User: The target is a helix-turn-helix domain-containing protein from Planctomycetota, possibly just one domain of it: MNAWKRWLMQNNADNKLLLNVREAAGLLGISRSFLYELTAKPDFPVPPIQIGAKIMFNKRKWLKWIEMDCPKTREKFEQLQKVGK

The starting design is a 79-residue minibinder: SKYEELFELLLAVGEAALNNGNSPREIIRAIKQALKSEGYPVSETVEKILEEGFASEDISPEEIEETVMKVVEAVAAEQ

This is the structural model for those sequences.
């Protein structure tokens, strides 16, 4: 196992790479019901990841979306990431 | 690197699916969706790696890690 793989295993053991619906809604200060409505839109900037019957979100991307003032569309979010880093 | 981040994400998704008791088909679907959500194509090579890595109904965490590693290596080679 190389150093890159070892580093990733250590960070994955903390299990902080995915947000469930409750966690994602909590970061926005909104209800779970509103989060489901918001994220069901096909152009929502952070696509939900379907894991069986549950949805989850990439935590780093969710936090970045918030940092960029919650752009309304995926196209706008992607544009801001290319310019702003 | 962005491939280190991709590996971390796909591994977390596969492990979450396994811990949920999801079927091999559901695990494959979840990993493919996570890959697409990061802007990477799901090539025929990636499809084959996933199908072969999760062919058994008795999937271990070690098999998930091995398969995800191969997926990330294939994605990196295809860029």
């Amino acid at each position: 196992m190389n150093a890159w793989k070892r580093w990733l295993m250590q960070n994955n053991a903390d299990n902080k790479l995915l947000l469930n619906v409750r966690e994602a809604a909590g970061l926005l200060g909104i209800s779970r019901s509103f989060l489901y409505e918001l994220t069901a839109k096909p152009d929502f900037p952070v696509p939900p990841i379907q894991i069986g019957a549950k949805i989850m979100f990439n935590k780093r991307k969710w936090l970045k979306w918030i940092e960029m003032d919650c752009p309304k569309t995926r196209e706008k979010f992607e544009q801001l990431q290319k310019v702003g880093k | 690197s962005k491939y280190e981040e991709l590996f971390e994400l796909l591994l977390a998704v596969g492990e979450a699916a396994l811990n949920n008791g999801n079927s091999p088909r559901e695990i494959i679907r979840a990993i493919k969706q996570a890959l697409k959500s990061e802007g990477y194509p799901v090539s025929e090579t990636v499809e084959k790696i996933l199908e072969e890595g999760f062919a058994s109904e008795d999937i271990s965490p070690e098999e998930i890690e091995e398969t995800v590693m191969k997926v990330v290596e294939a994605v990196a080679a295809e860029q």

Where does it sit?

Expert: Its first two helices lie against the target's Ile49, Gln50 and Ile51 on a strand, Leu17, Leu18, Pro47 and Asn58 in loops, and Arg60 and Lys61 on a helix. Structures and binding outcomes here all come from computation, not measurement. Each round compares a binder swap with the baseline, the best design so far.

User: What does N20F do? Asn20, on helix 1, only grazes target Ile51 and Lys54.

Expert: It is predicted to boost binding and joins the baseline. Phe20 rests against both residues and reaches target Met56, probably covering nonpolar surface better than a small amide can. Binder Asn22 also gains a hydrogen bond to the backbone of target Gly52.

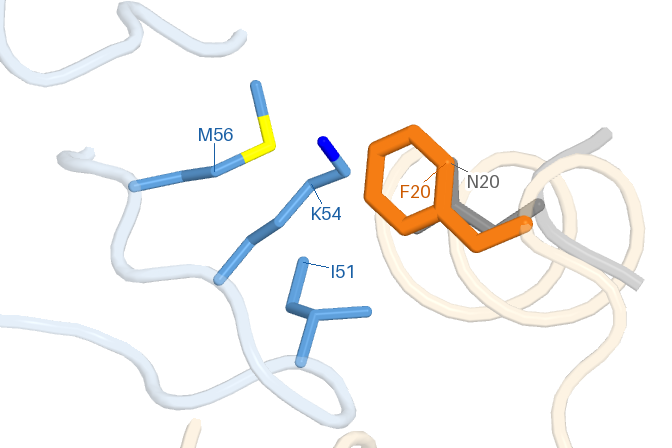
N20F beside target Ile51, Lys54 and Met56, with the old side chain gray, the new one orange and target residues blue. Only one of the repeated predictions is pictured each time, with dashes for its possible hydrogen bonds; the description keeps to bonds found in a majority of the models.

User: And A16T, where the helix 1 alanine brushes target Leu18 and Ile51?

Expert: Predicted binding hardly changes, so Ala16 stays. Threonine leans on Ile51, apparently adding too little to matter.

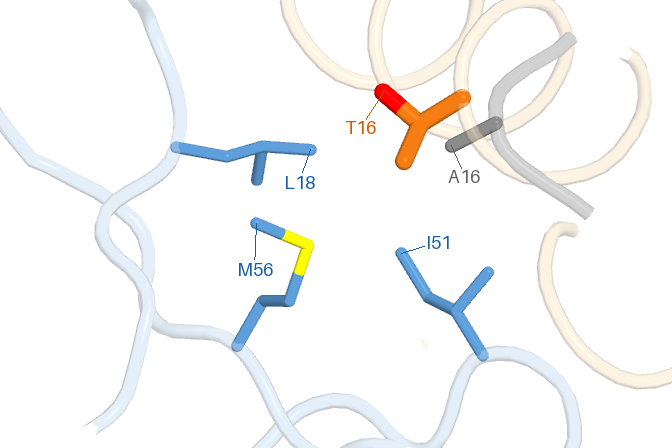
A16T with target Leu18, Ile51 and Met56.

User: Glu4, early in helix 1, lies against target Trp4. What about E4Y?

Expert: It is expected to make little difference and is not kept. The tyrosine finds no lasting contact, which suggests that the glutamate's contact contributes little.

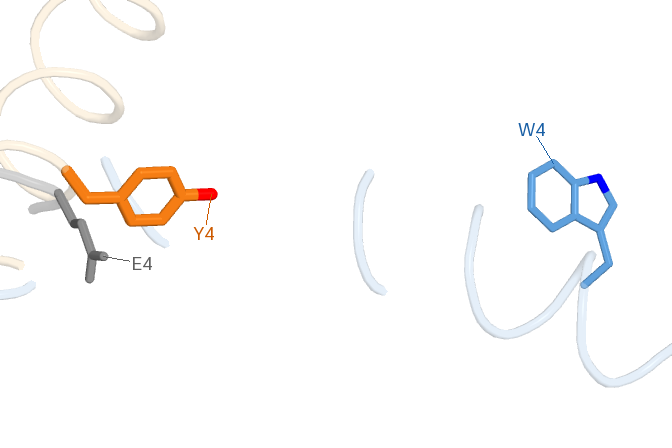
E4Y with target Trp4.

User: Val13 on helix 1 nestles among target Leu18, Ile49 and Ile51. How does V13L fare?

Expert: It is expected to hurt badly, and Val13 stays. No reliable bound arrangement emerges, so there are no new contacts to read. Leucine is also hydrophobic, but its longer shape may not fit a space that valine already fills.

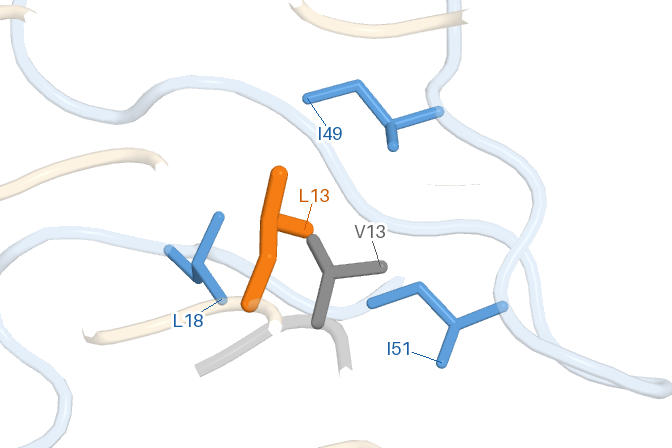
V13L with target Leu18, Ile49 and Ile51.

User: N22R changes the loop residue that hydrogen-bonds to the backbone of target Gly52. What happens?

Expert: The swap is predicted to diminish binding sharply and is dropped. The model cannot place this binder with confidence. Possibly a long, charged arginine cannot replace a short amide so close to the target's backbone.

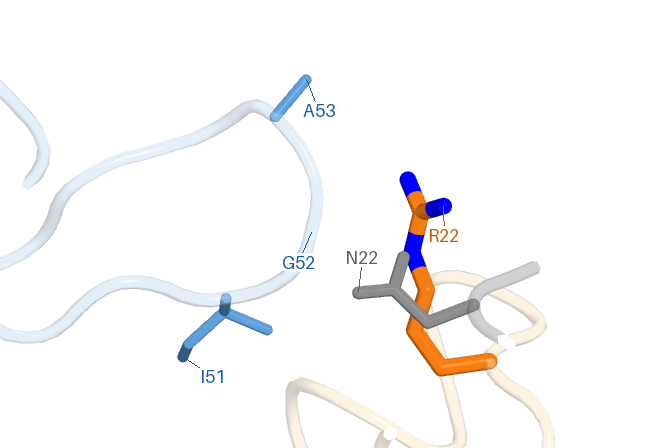
N22R with target Ile51, Gly52 and Ala53.

User: Ser37 on helix 2 touches target Pro47, and its backbone hydrogen-bonds to target Lys61. What of S37A?

Expert: This is expected to help, and Ala37 enters the baseline. The Pro47 contact remains while the hydrogen bond disappears. The contacts don't explain the gain, though alanine favors helices and may suit the nonpolar proline ring better.

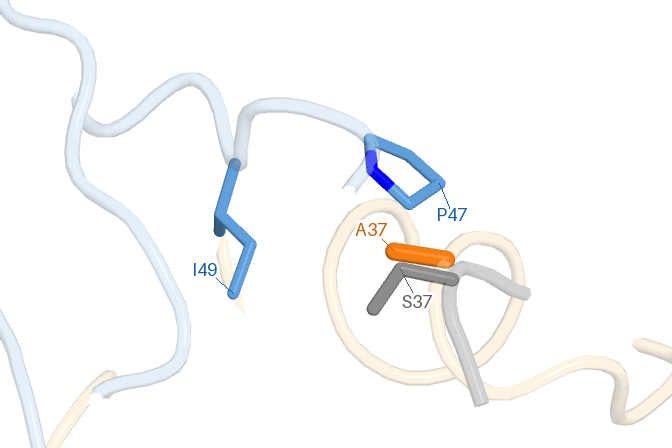
S37A with target Pro47 and Ile49.

User: Ala16 still sits lightly against target Leu18 and Ile51. What does A16M do?

Expert: Methionine is predicted to diminish binding, so alanine remains. It makes fuller contact with both residues, but more contact need not mean a better fit. Since threonine is tolerated, the site may have room only for small side chains.

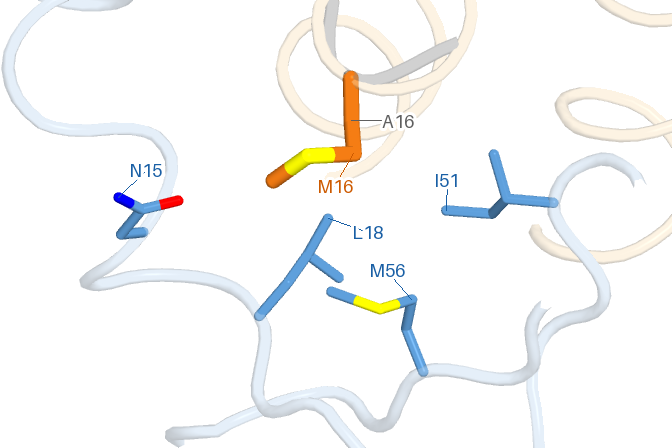
A16M with target Asn15, Leu18, Ile51 and Met56, the old binder overlaid on the new pose.

User: And F20M, given that Phe20 covers target Ile51, Lys54 and Met56?

Expert: The binding prediction is about level, and Phe20 is retained. Methionine keeps Ile51 and Lys54 but loses Met56. Nonpolar bulk seems to matter here more than an aromatic ring.

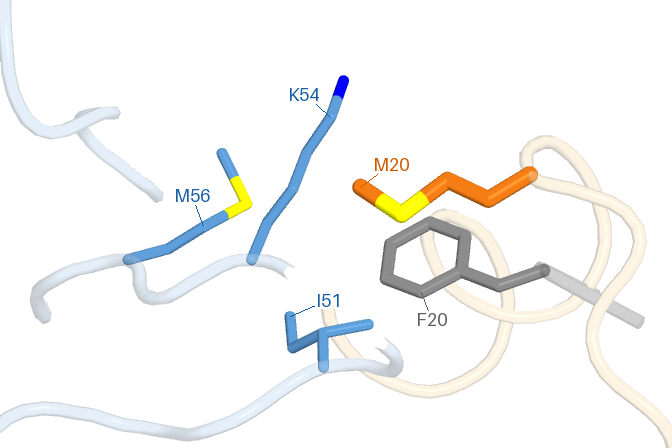
F20M with target Ile51, Lys54 and Met56.

User: Glu38 on helix 2 hydrogen-bonds to target Asn58 and forms a salt bridge with target Lys61. How about E38D?

Expert: That is expected to hurt, so Glu38 stays. Aspartate keeps both interactions, but the binder shifts, perhaps because the shorter side chain reaches its partners only at a cost to the fit elsewhere.

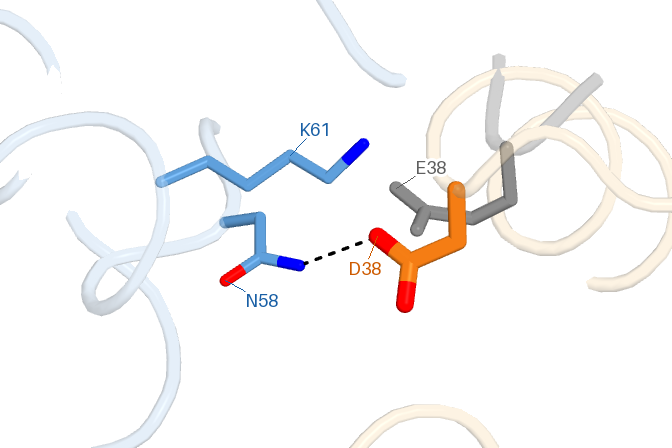
E38D with target Asn58 and Lys61.

User: What if A16T comes up again, with Ala16 still skimming target Leu18 and Ile51?

Expert: Predicted binding is again essentially unchanged, and the baseline stands. Threonine touches Ile51 as before, consistent with room for a modestly larger residue but no reward.

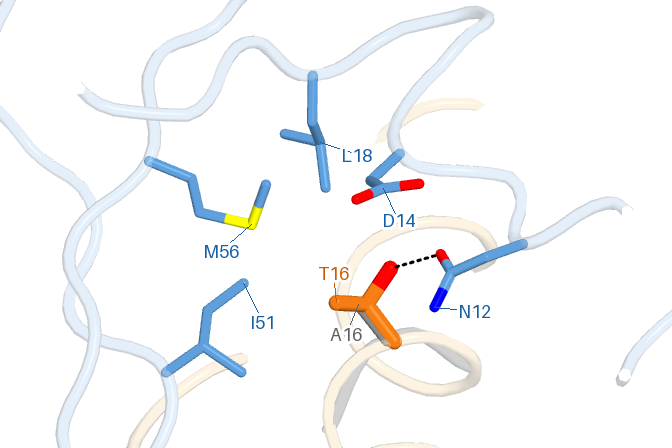
A16T with target Asn12, Asp14, Leu18, Ile51 and Met56, the old binder overlaid on the new pose.

User: In this baseline, Glu5 on helix 1 makes only slight contact with target Arg60. What does E5K bring?

Expert: It is predicted to diminish binding and is set aside. Lysine lies against Arg60 and the binder moves, plausibly because the positive charges repel.

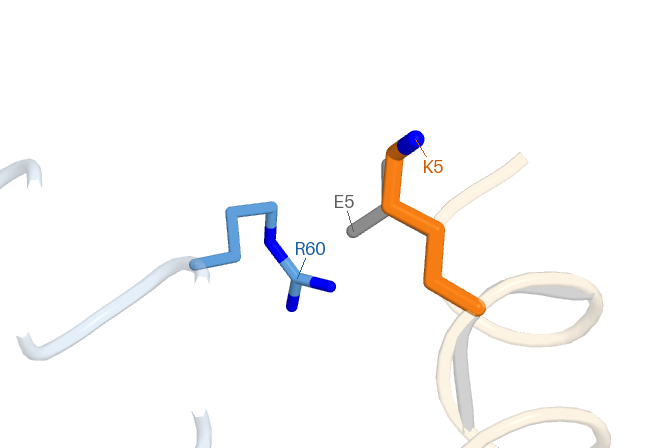
E5K with target Arg60, the old binder overlaid on the new pose.

User: Gln33 on helix 2 rests on target Gln50. What comes of Q33S?

Expert: A large boost to binding is predicted, and Ser33 joins the baseline. Serine keeps that contact and hydrogen-bonds to the Gln50 backbone, as glutamine does in the starting design. Binder Leu9 also gains contact with target Ile49. The short side chain may let the helices settle closer to the strand.

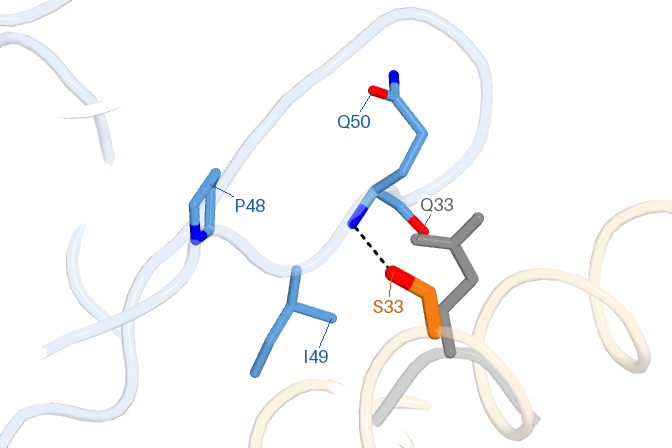
Q33S with target Pro48, Ile49 and Gln50.

User: Glu5 now forms a salt bridge with target Arg60. What about E5D?

Expert: It is expected neither to help nor to hurt, so Glu5 stays. Aspartate makes the same bridge, suggesting that charge matters more than length here.

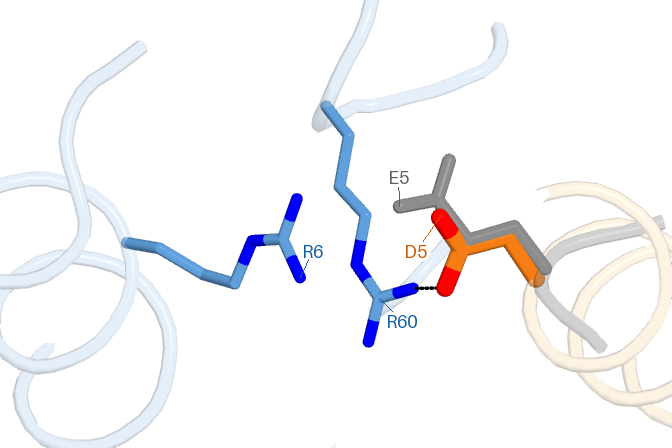
E5D with target Arg6 and Arg60.

User: S33H replaces the serine that touches target Gln50 and bonds to its backbone. How does that go?

Expert: Histidine is expected to hurt, and Ser33 remains. It keeps both interactions and adds contact with target Ile49, so the hydrogen bond alone is not enough. Like glutamine, it may be too bulky for a close approach.

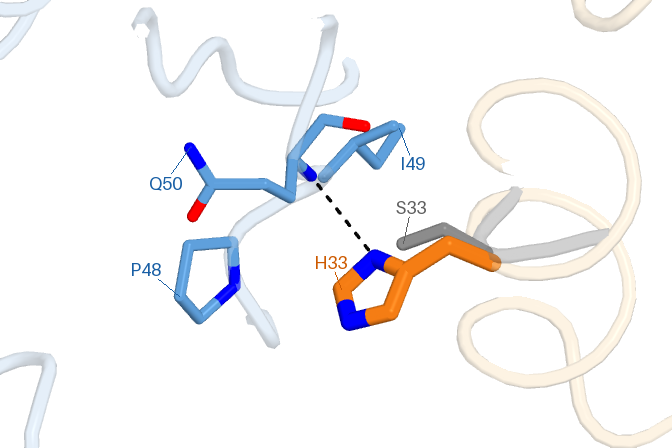
S33H with target Pro48, Ile49 and Gln50, the old binder overlaid on the new pose.

User: And E38R, at the glutamate paired with target Asn58 and Lys61?

Expert: It is predicted to diminish binding greatly and is discarded. Both interactions vanish, and arginine puts positive charge near Lys61. Binder Leu9 and Ala37 also lose contact with target Ile49 and Pro47, respectively, so repulsion probably loosens the wider interface.

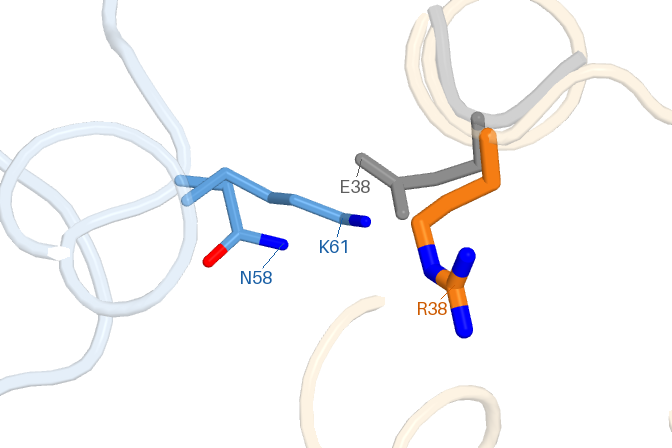
E38R with target Asn58 and Lys61.

User: Arg29 on helix 2 just grazes target Gln50. What does R29K do?

Expert: No real change in binding is predicted, and Arg29 stays. Lysine has the same charge and the same faint contact, so it likely offers the target nothing new.

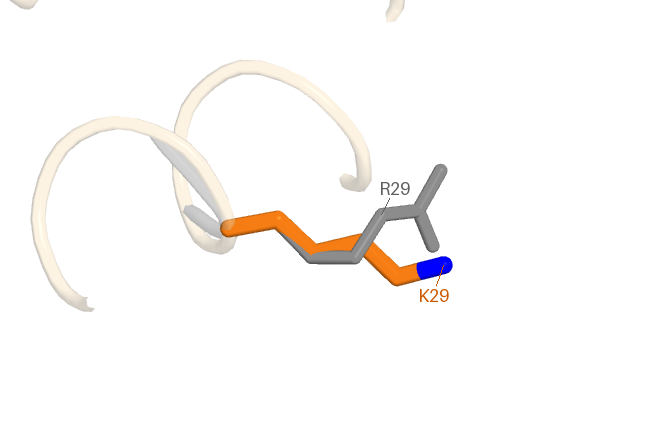
R29K with the old binder overlaid on the new pose and no target residue near enough to draw.

User: Glu8 on helix 1 lightly touches target Leu17 and Arg60. What about E8L?

Expert: Predicted binding stays about even, and the swap is not kept. Leucine meets target Trp4 and Trp7, while binder Leu9 loses target Ile49. The gain and loss may cancel.

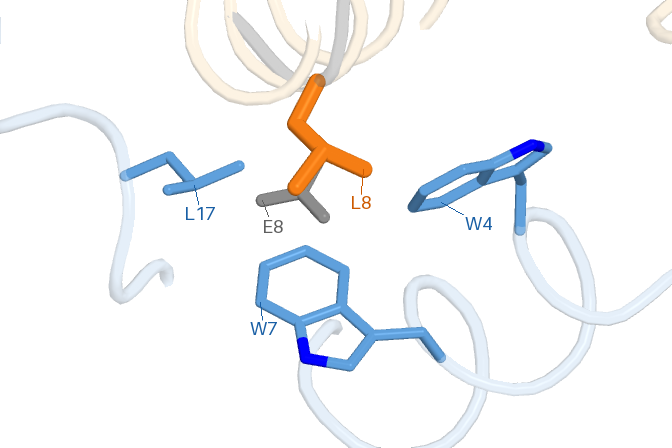
E8L with target Trp4, Trp7 and Leu17.

User: Which design comes out best?

Expert: The one carrying N20F, S37A and Q33S. It has a confidently modelled interface and is predicted to bind far better than the start.

Its sequence is: SKYEELFELLLAVGEAALNFGNSPREIIRAIKSALKAEGYPVSETVEKILEEGFASEDISPEEIEETVMKVVEAVAAEQ

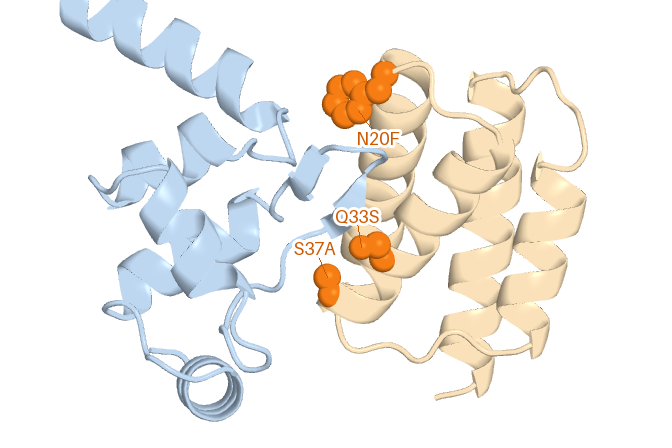
The final complex, with the target pale blue, the binder pale orange and side chains that differ from the start as orange spheres.

User: So what does this target want from a binder?

Expert: The predictions favor a close nonpolar fit over target Leu17, Leu18, Ile49 and Ile51, supplied by binder Leu9, Ala12, Val13, Ala30 and Ala34, though of these only Val13 is varied. They favor phenylalanine or methionine at binder position 20, beside target Ile51 and Lys54, a small residue at 16, and alanine at 37 against target Pro47.

Among polar contacts, they favor short side chains that bond to the target's backbone: Asn22 to Gly52 and Ser33 to Gln50. Acids suit the target's positive patch, with glutamate or aspartate at binder position 5 for Arg60, and the longer glutamate at 38 for Asn58 and Lys61.

They disfavor positive charge at 5 and 38, and extra bulk such as Leu13, Met16, Arg22 or His33. The swaps at binder positions 4, 8 and 29 make little predicted difference.